# Substitutions in a minibinder against a nucleotide modification associated domain-containing protein

The target is a nucleotide modification associated domain-containing protein, or possibly one domain of it. Its site is a helical surface where a hydrophobic patch adjoins a cluster of charged side chains.

Target sequence: MNKTDKHKEICKRLNELYAAKNKDYGDSFGIGFKEYGLVMPSIRLDDKLSRYKQLIKNKAEVKDESIIDTLMDLANYSIMTIIELENEDTE

Starting binder, 91 residues: MTPEQRRQQRVAERLARKAERIIKRARRLAGGPEQKRELKLAIAFVRASGYIVTESIRQNRDYDEQLRSYRRAIRDLDALARRLRREKAAQ

Computed backbone of the complex, before any changes:
Amino acid sequence: MNKTDKHKEICKRLNELYAAKNKDYGDSFGIGFKEYGLVMPSIRLDDKLSRYKQLIKNKAEVKDESIIDTLMDLANYSIMTIIELENEDTE
Amino acid sequence: MTPEQRRQQRVAERLARKAERIIKRARRLAGGPEQKRELKLAIAFVRASGYIVTESIRQNRDYDEQLRSYRRAIRDLDALARRLRREKAAQ
Repeated sequence: MNKTDKHKEICKRLNELYAAKNKDYGDSFGIGFKEYGLVMPSIRLDDKLSRYKQLIKNKAEVKDESIIDTLMDLANYSIMTIIELENEDTE
Repeated sequence: MTPEQRRQQRVAERLARKAERIIKRARRLAGGPEQKRELKLAIAFVRASGYIVTESIRQNRDYDEQLRSYRRAIRDLDALARRLRREKAAQ
């Protein structure tokens, strides 16, 4: 599988993860975005980047799955922010 | 809610009360439009961070990293309040 196809497969997994969490917990990200604007996603993104930095400092005890999970959350928070920004443009 | 989630909620509530005391004090200290703009942003970070911690507790995930961000936002607000006090005293 080439990297373009792998990227597509990861995007599918990102969507599946988002859909499952949204079903379980509702749209708390959208509610927070409406109340706090772009400040709210900036905190979410910073927290996941900070966790990534902590994981790489302790890499001898860290499984790759933990790093991947953190990066998947970071990626989804980015996509979710784009969704909220595009929704503002349409009403 | 689990006993651990109840403990987390008590910590978050204590921080929220501390934050609101600092906010109230800082609002009395800010005089000009630049100081008020700085304060508005710092309050937004604190309140958004508190919301995120509450959601992390409800979702039973990411509490430690979200708590660190909340404490940092409160520390930044407190530092701003101390600076505003010094600037007001110098008038």

In the starting model, binder helix 2 covers the patch formed by target Y36, V39, M40 and I43. The following loop and helix 3 face target D46, D47 and K48. All structures and binding changes here are computed predictions, not laboratory measurements. Each trial alters the parent, the best binder so far.

Trial 1. I52->V/E65->D shortens two side chains. Binder I52, in helix 2, rests on target M40, I43 and R44, while E65, in helix 3, forms a salt bridge with target K48. Predicted affinity is essentially unchanged, and the parent stays. V52 keeps the same partners, D65 only grazes target R51, and binder S56 gains a hydrogen bond to target R44. Preserving hydrophobicity and charge may make the pair tolerable.

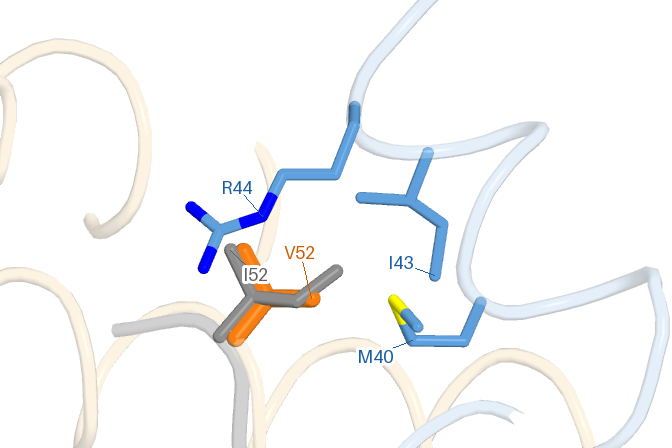
I52->V beside target M40, I43 and R44, with the old side chain gray, the new one orange and target residues blue. Each close-up shows one of several predicted models, with close polar atoms joined by dashes; the text follows the consensus of the predictions, so the two can differ.

Trial 2. N60->G removes a loop side chain that has no stable contact with the target. The variant matches the parent in silico and is not kept. G60 also makes no lasting contact, which may explain the indifference.

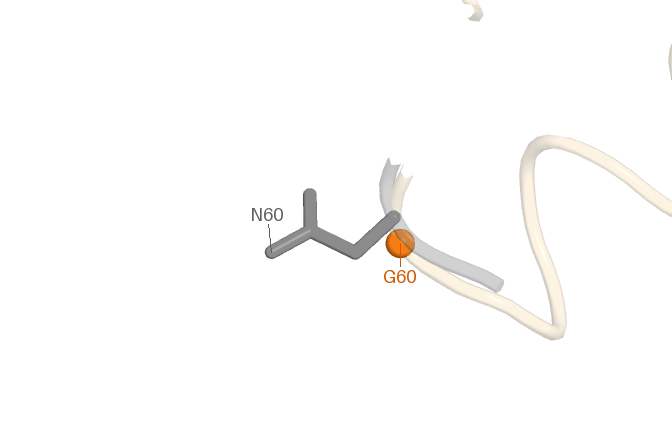
N60->G, with no target residue near enough to draw.

Trial 3. I22->L/D62->E alters helix 1, where I22 lacks a target partner, and the loop, where D62 pairs with target K48 near the like-charged target D73. The variant outperforms the parent in silico, and both substitutions carry forward. Neither new residue contacts the target consistently, and binder Q66 loses its hydrogen bond to target D47. These contacts do not explain the gain, and neither substitution can be credited alone.

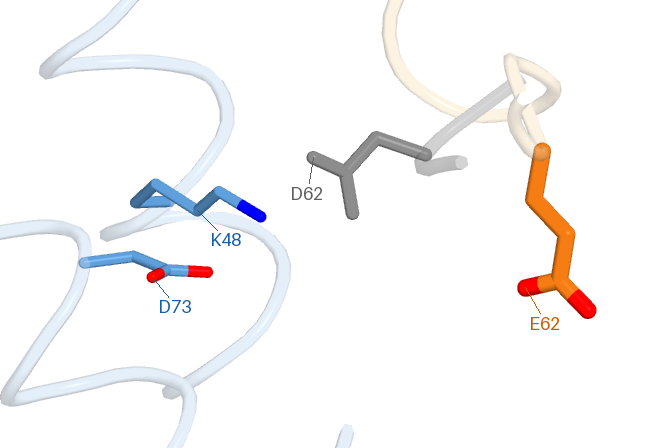
D62->E with target K48 and D73.

Trial 4. D78->R reverses the charge of a helix 3 residue with no persistent target contact. Predicted affinity is far lower, and the substitution is dropped. The binder can no longer be placed reliably on the target. One possible cause is that another positive charge unsettles this arginine-rich helix.

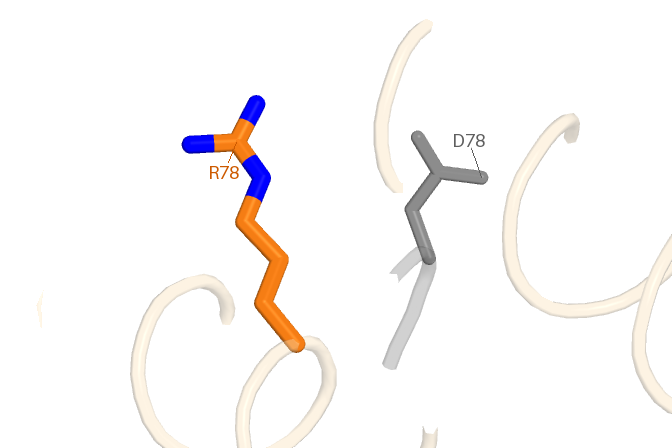
D78->R overlaid on the parent's pose, with no target residue within drawing range.

Trial 5. R72->P replaces a helix 3 arginine that forms a salt bridge with target D46. The change is predicted to destabilize the complex severely and is discarded. No dependable binding pose emerges. Proline lacks the backbone hydrogen that a helix needs, so it probably distorts helix 3.

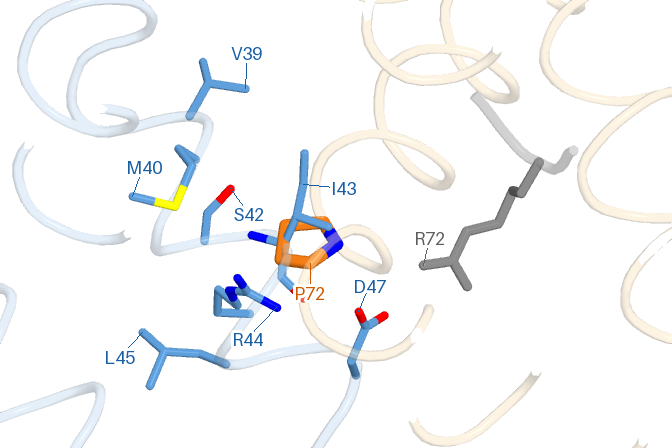
R72->P overlaid on the parent's pose, with target residues including S42, I43 and D47.

Trial 6. Q66->A trims a helix 3 residue that now only brushes target D47. Predicted affinity is higher, and the variant becomes the parent. A66 remains in marginal contact with D47, and binder E65 stops resting on target R51. Binder E62 gains salt bridges to target R44 and K48, although it also approaches target D73. The smaller, helix-favoring alanine may let the loop settle against the two basic residues.

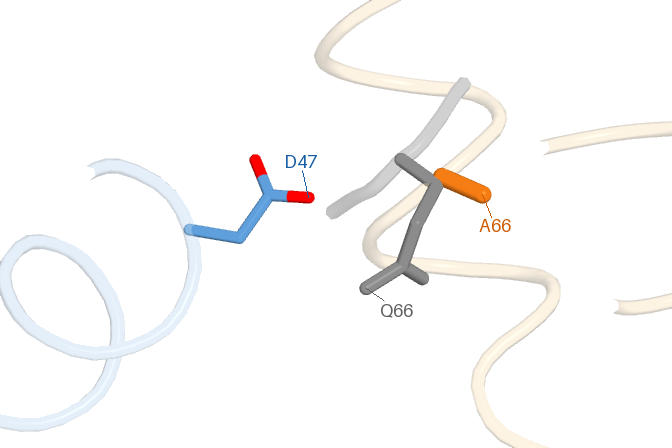
Q66->A next to target D47.

Trial 7. A48->Y enlarges a helix 2 residue nestled against target Y36 and M40. The variant underperforms by a wide margin in silico and is rejected. Its position on the target becomes uncertain, probably because a space that fits a methyl group cannot hold an aromatic ring.

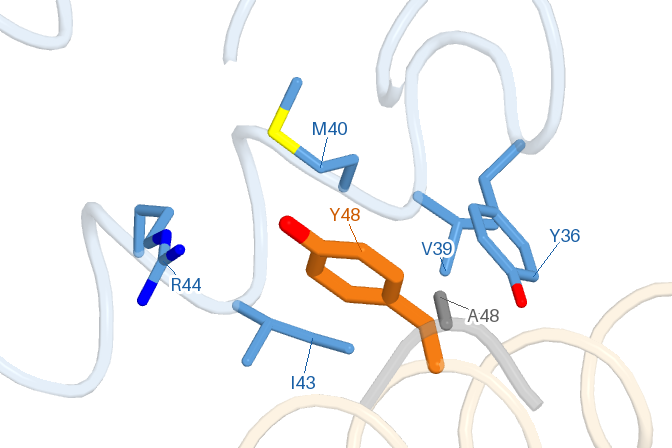
A48->Y among target Y36, V39, M40, I43 and R44.

Trial 8. R72->K keeps the positive charge of the arginine paired with target D46. The substitution is predicted to stabilize the complex and joins the parent. K72 has no regular target partner, so the contacts leave the gain unexplained. The salt bridge appears dispensable, which supports helix distortion as the problem with proline.

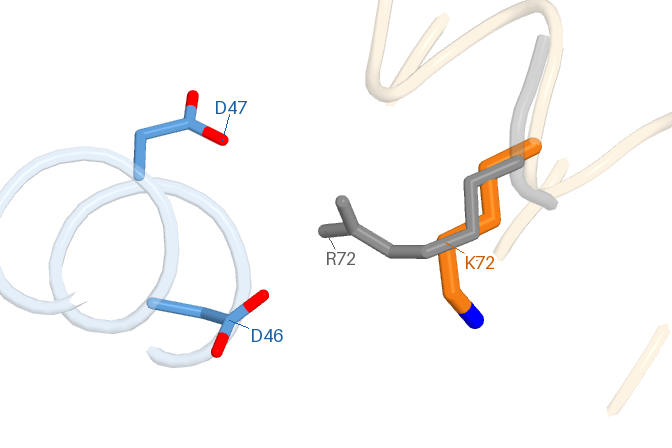
R72->K near target D46 and D47.

Trial 9. D76->N neutralizes a helix 3 residue that makes no sustained target contact. Predicted affinity is much lower, so D76 stays. N76 likewise lacks a target partner, and binder E65 loses its packing against target D47. The effect seems indirect, perhaps because the acid helps hold the positively charged binder in shape.

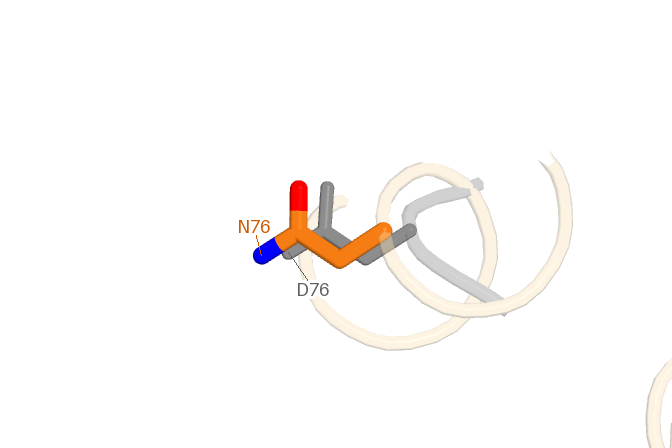
D76->N, with no target residue close enough to show.

Trial 10. F45->M/E65->Q changes both interface helices. Binder F45 lies on target V39 and I43, while E65 sits against the like-charged target D47 and pairs with target K48. The variant strongly underperforms in silico and is set aside. M45 keeps both hydrophobic partners, and binder A44 gains contact with target V39. Q65 still touches D47 but has no salt bridge. The lost ring, the lost charge or both could be responsible.

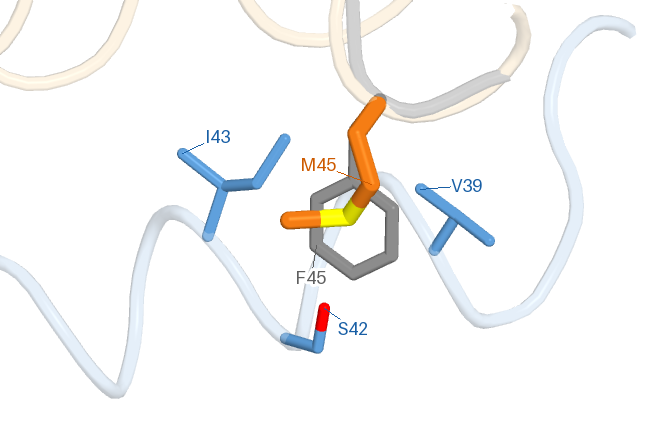
F45->M with target V39, S42 and I43.

Trial 11. N60->G recurs in the current parent, where this loop residue still has no firm target contact. Predicted affinity again holds level, and N60 is retained. G60 gains no partner, while binder E55 adds a hydrogen bond to target S28. The side chain at position 60 seems to contribute little.

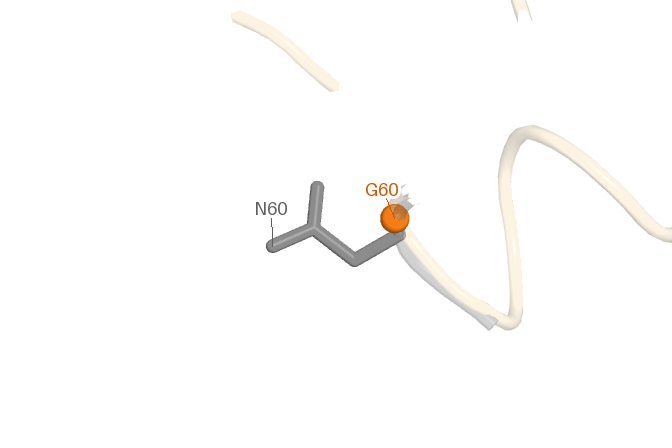
N60->G, with no target residue in drawing range.

Trial 12. R58->D/E65->L replaces the helix 2 arginine that hydrogen-bonds to the backbone of target Y25, along with the glutamate that pairs with target K48. Together they are predicted to destabilize the complex greatly, and neither is kept. D58 loses its hold on the target, and L65 only leans on target D47. Binder E62 gives up its salt bridge to target R44 and a hydrogen bond to target Y77, while binder E55 bonds to target S28 and R44. Disruption of the charged network is a plausible cause, but this trial cannot separate the two substitutions.

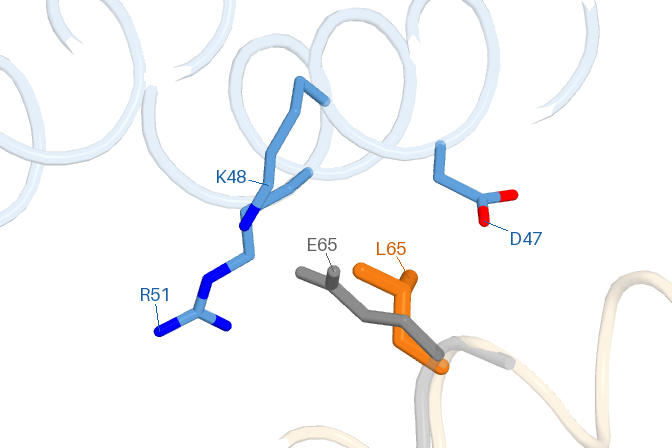
E65->L beside target D47, K48 and R51.

Trial 13. R58->F puts an aromatic ring in place of the arginine bonded to the backbone of target Y25. The variant performs about as well as the parent in silico and is not adopted. F58 lies against Y25, binder E55 bonds to target S28 and R44, and binder R61 leans on target K21. These contacts may offset the missing hydrogen bond.

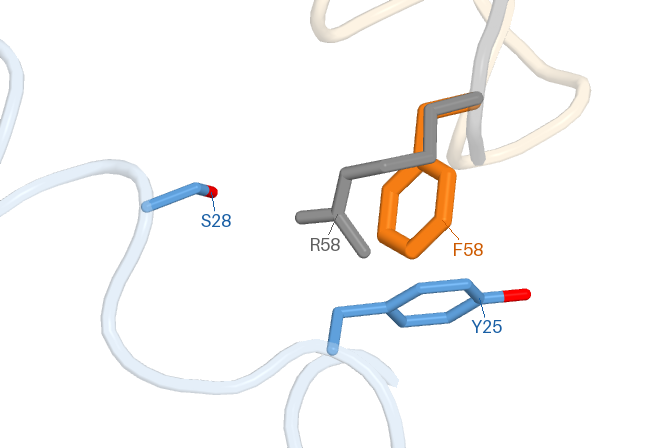
R58->F with target Y25 and S28.

Trial 14. Y51->I replaces a helix 2 tyrosine that covers target G32 and Y36 and hydrogen-bonds to the backbone of target S28. Predicted affinity is sharply lower, and the tyrosine stays. I51 reaches only Y36. Binder E62 loses its bonds to target R44 and Y77, while binder E55 pairs with R44. Isoleucine has no hydroxyl and is probably too short to cover the flat surface at target G32.

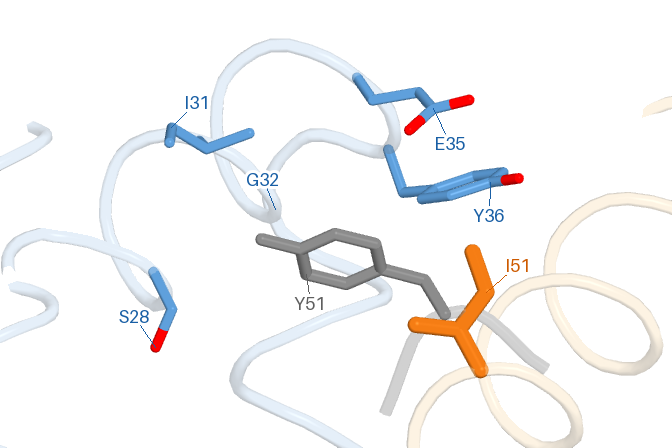
Y51->I among target S28, I31, G32, E35 and Y36.

Trial 15. S56->Y adds bulk at a helix 2 position that lightly touches target R44. In silico the variant underperforms heavily, leaving the parent in place. Y56 hydrogen-bonds to target Y77, but binder E62 loses its salt bridges to target R44 and K48. Binder R61 also nears the like-charged R44, and binder E65 contacts target R51. The ring probably displaces the loop, costing more than its new bond returns.

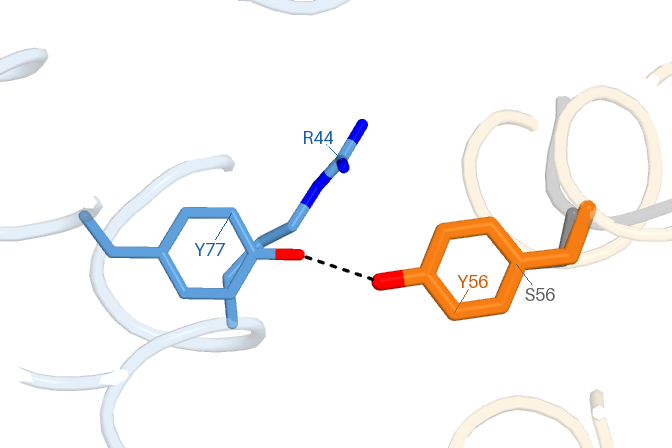
S56->Y near target R44 and Y77.

Trial 16. E65->L, now alone, replaces the glutamate that lies against target D47 and pairs with target K48. A large destabilization of the complex is predicted, and E65 is retained. L65 keeps the D47 contact without the salt bridge. Binder E62 again loses target R44 and Y77, binder R61 approaches the like-charged K48, and binder E55 bonds to target S28. This substitution could by itself account for trial 12. Because aspartate is tolerated in trial 1 without the bridge, negative charge here may matter more than that particular pairing.

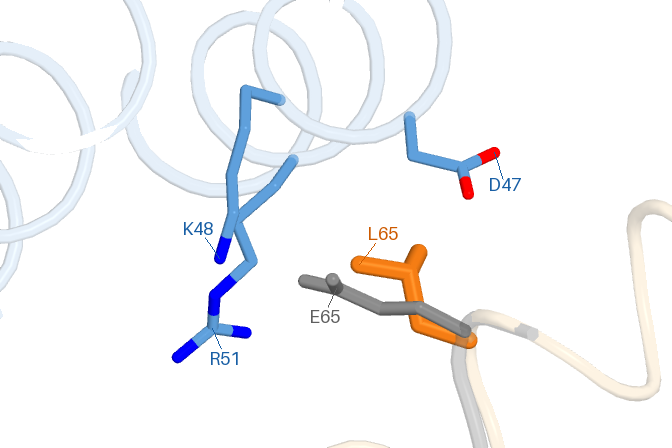
E65->L with target D47, K48 and R51.

Trial 17. I52->W/Q59->W places two tryptophans in helix 2. Binder I52 sits on target M40, I43 and R44, while Q59 touches target Y25 and hydrogen-bonds to target S28. Predicted affinity is far lower, and both are dropped. W52 keeps the old partners, adding target F29 and a hydrogen bond to the M40 backbone. W59 keeps Y25 but loses S28. Binder E62 loses its bond to target Y77, and binder E65 its packing on target D47. The bulk of either ring may shift the loop and helix 3.

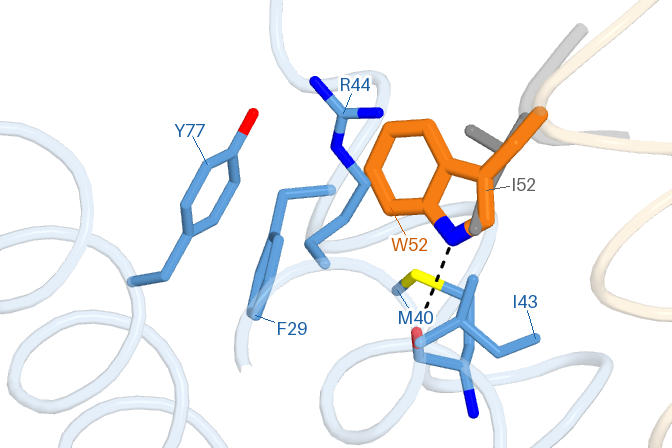
I52->W among target F29, M40, I43, R44 and Y77.

The best design is the parent established in trial 8, carrying I22->L/D62->E/Q66->A/R72->K. Its predicted affinity is far higher than that of the start, and its interface is modelled with confidence.

Final sequence: MTPEQRRQQRVAERLARKAERLIKRARRLAGGPEQKRELKLAIAFVRASGYIVTESIRQNREYDEALRSYRKAIRDLDALARRLRREKAAQ

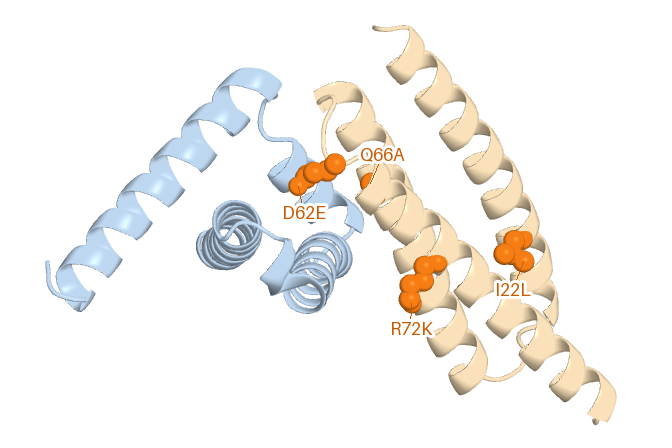
The final complex, with the target pale blue, the binder pale orange and side chains that differ from the start as orange spheres.

The predictions favor a helix that fits the target's hydrophobic patch closely, with phenylalanine at binder position 45, a small residue at 48, tyrosine at 51 and a medium aliphatic residue at 52. Binder Q59 and either arginine or phenylalanine at 58 meet target Y25. The evidence for positions 45, 52 and 59 comes only from paired substitutions.

At the charged cluster, the predictions favor binder acids at 62 and 65 facing target R44 and K48, small residues at 56 and 66, and lysine at 72. Binder S69, never varied, hydrogen-bonds to target D47. The predictions disfavor bulky rings at binder positions 48 and 56, an uncharged residue at 65, proline at 72, and loss of the acids at 76 and 78, even though those two make no stable contact with the target.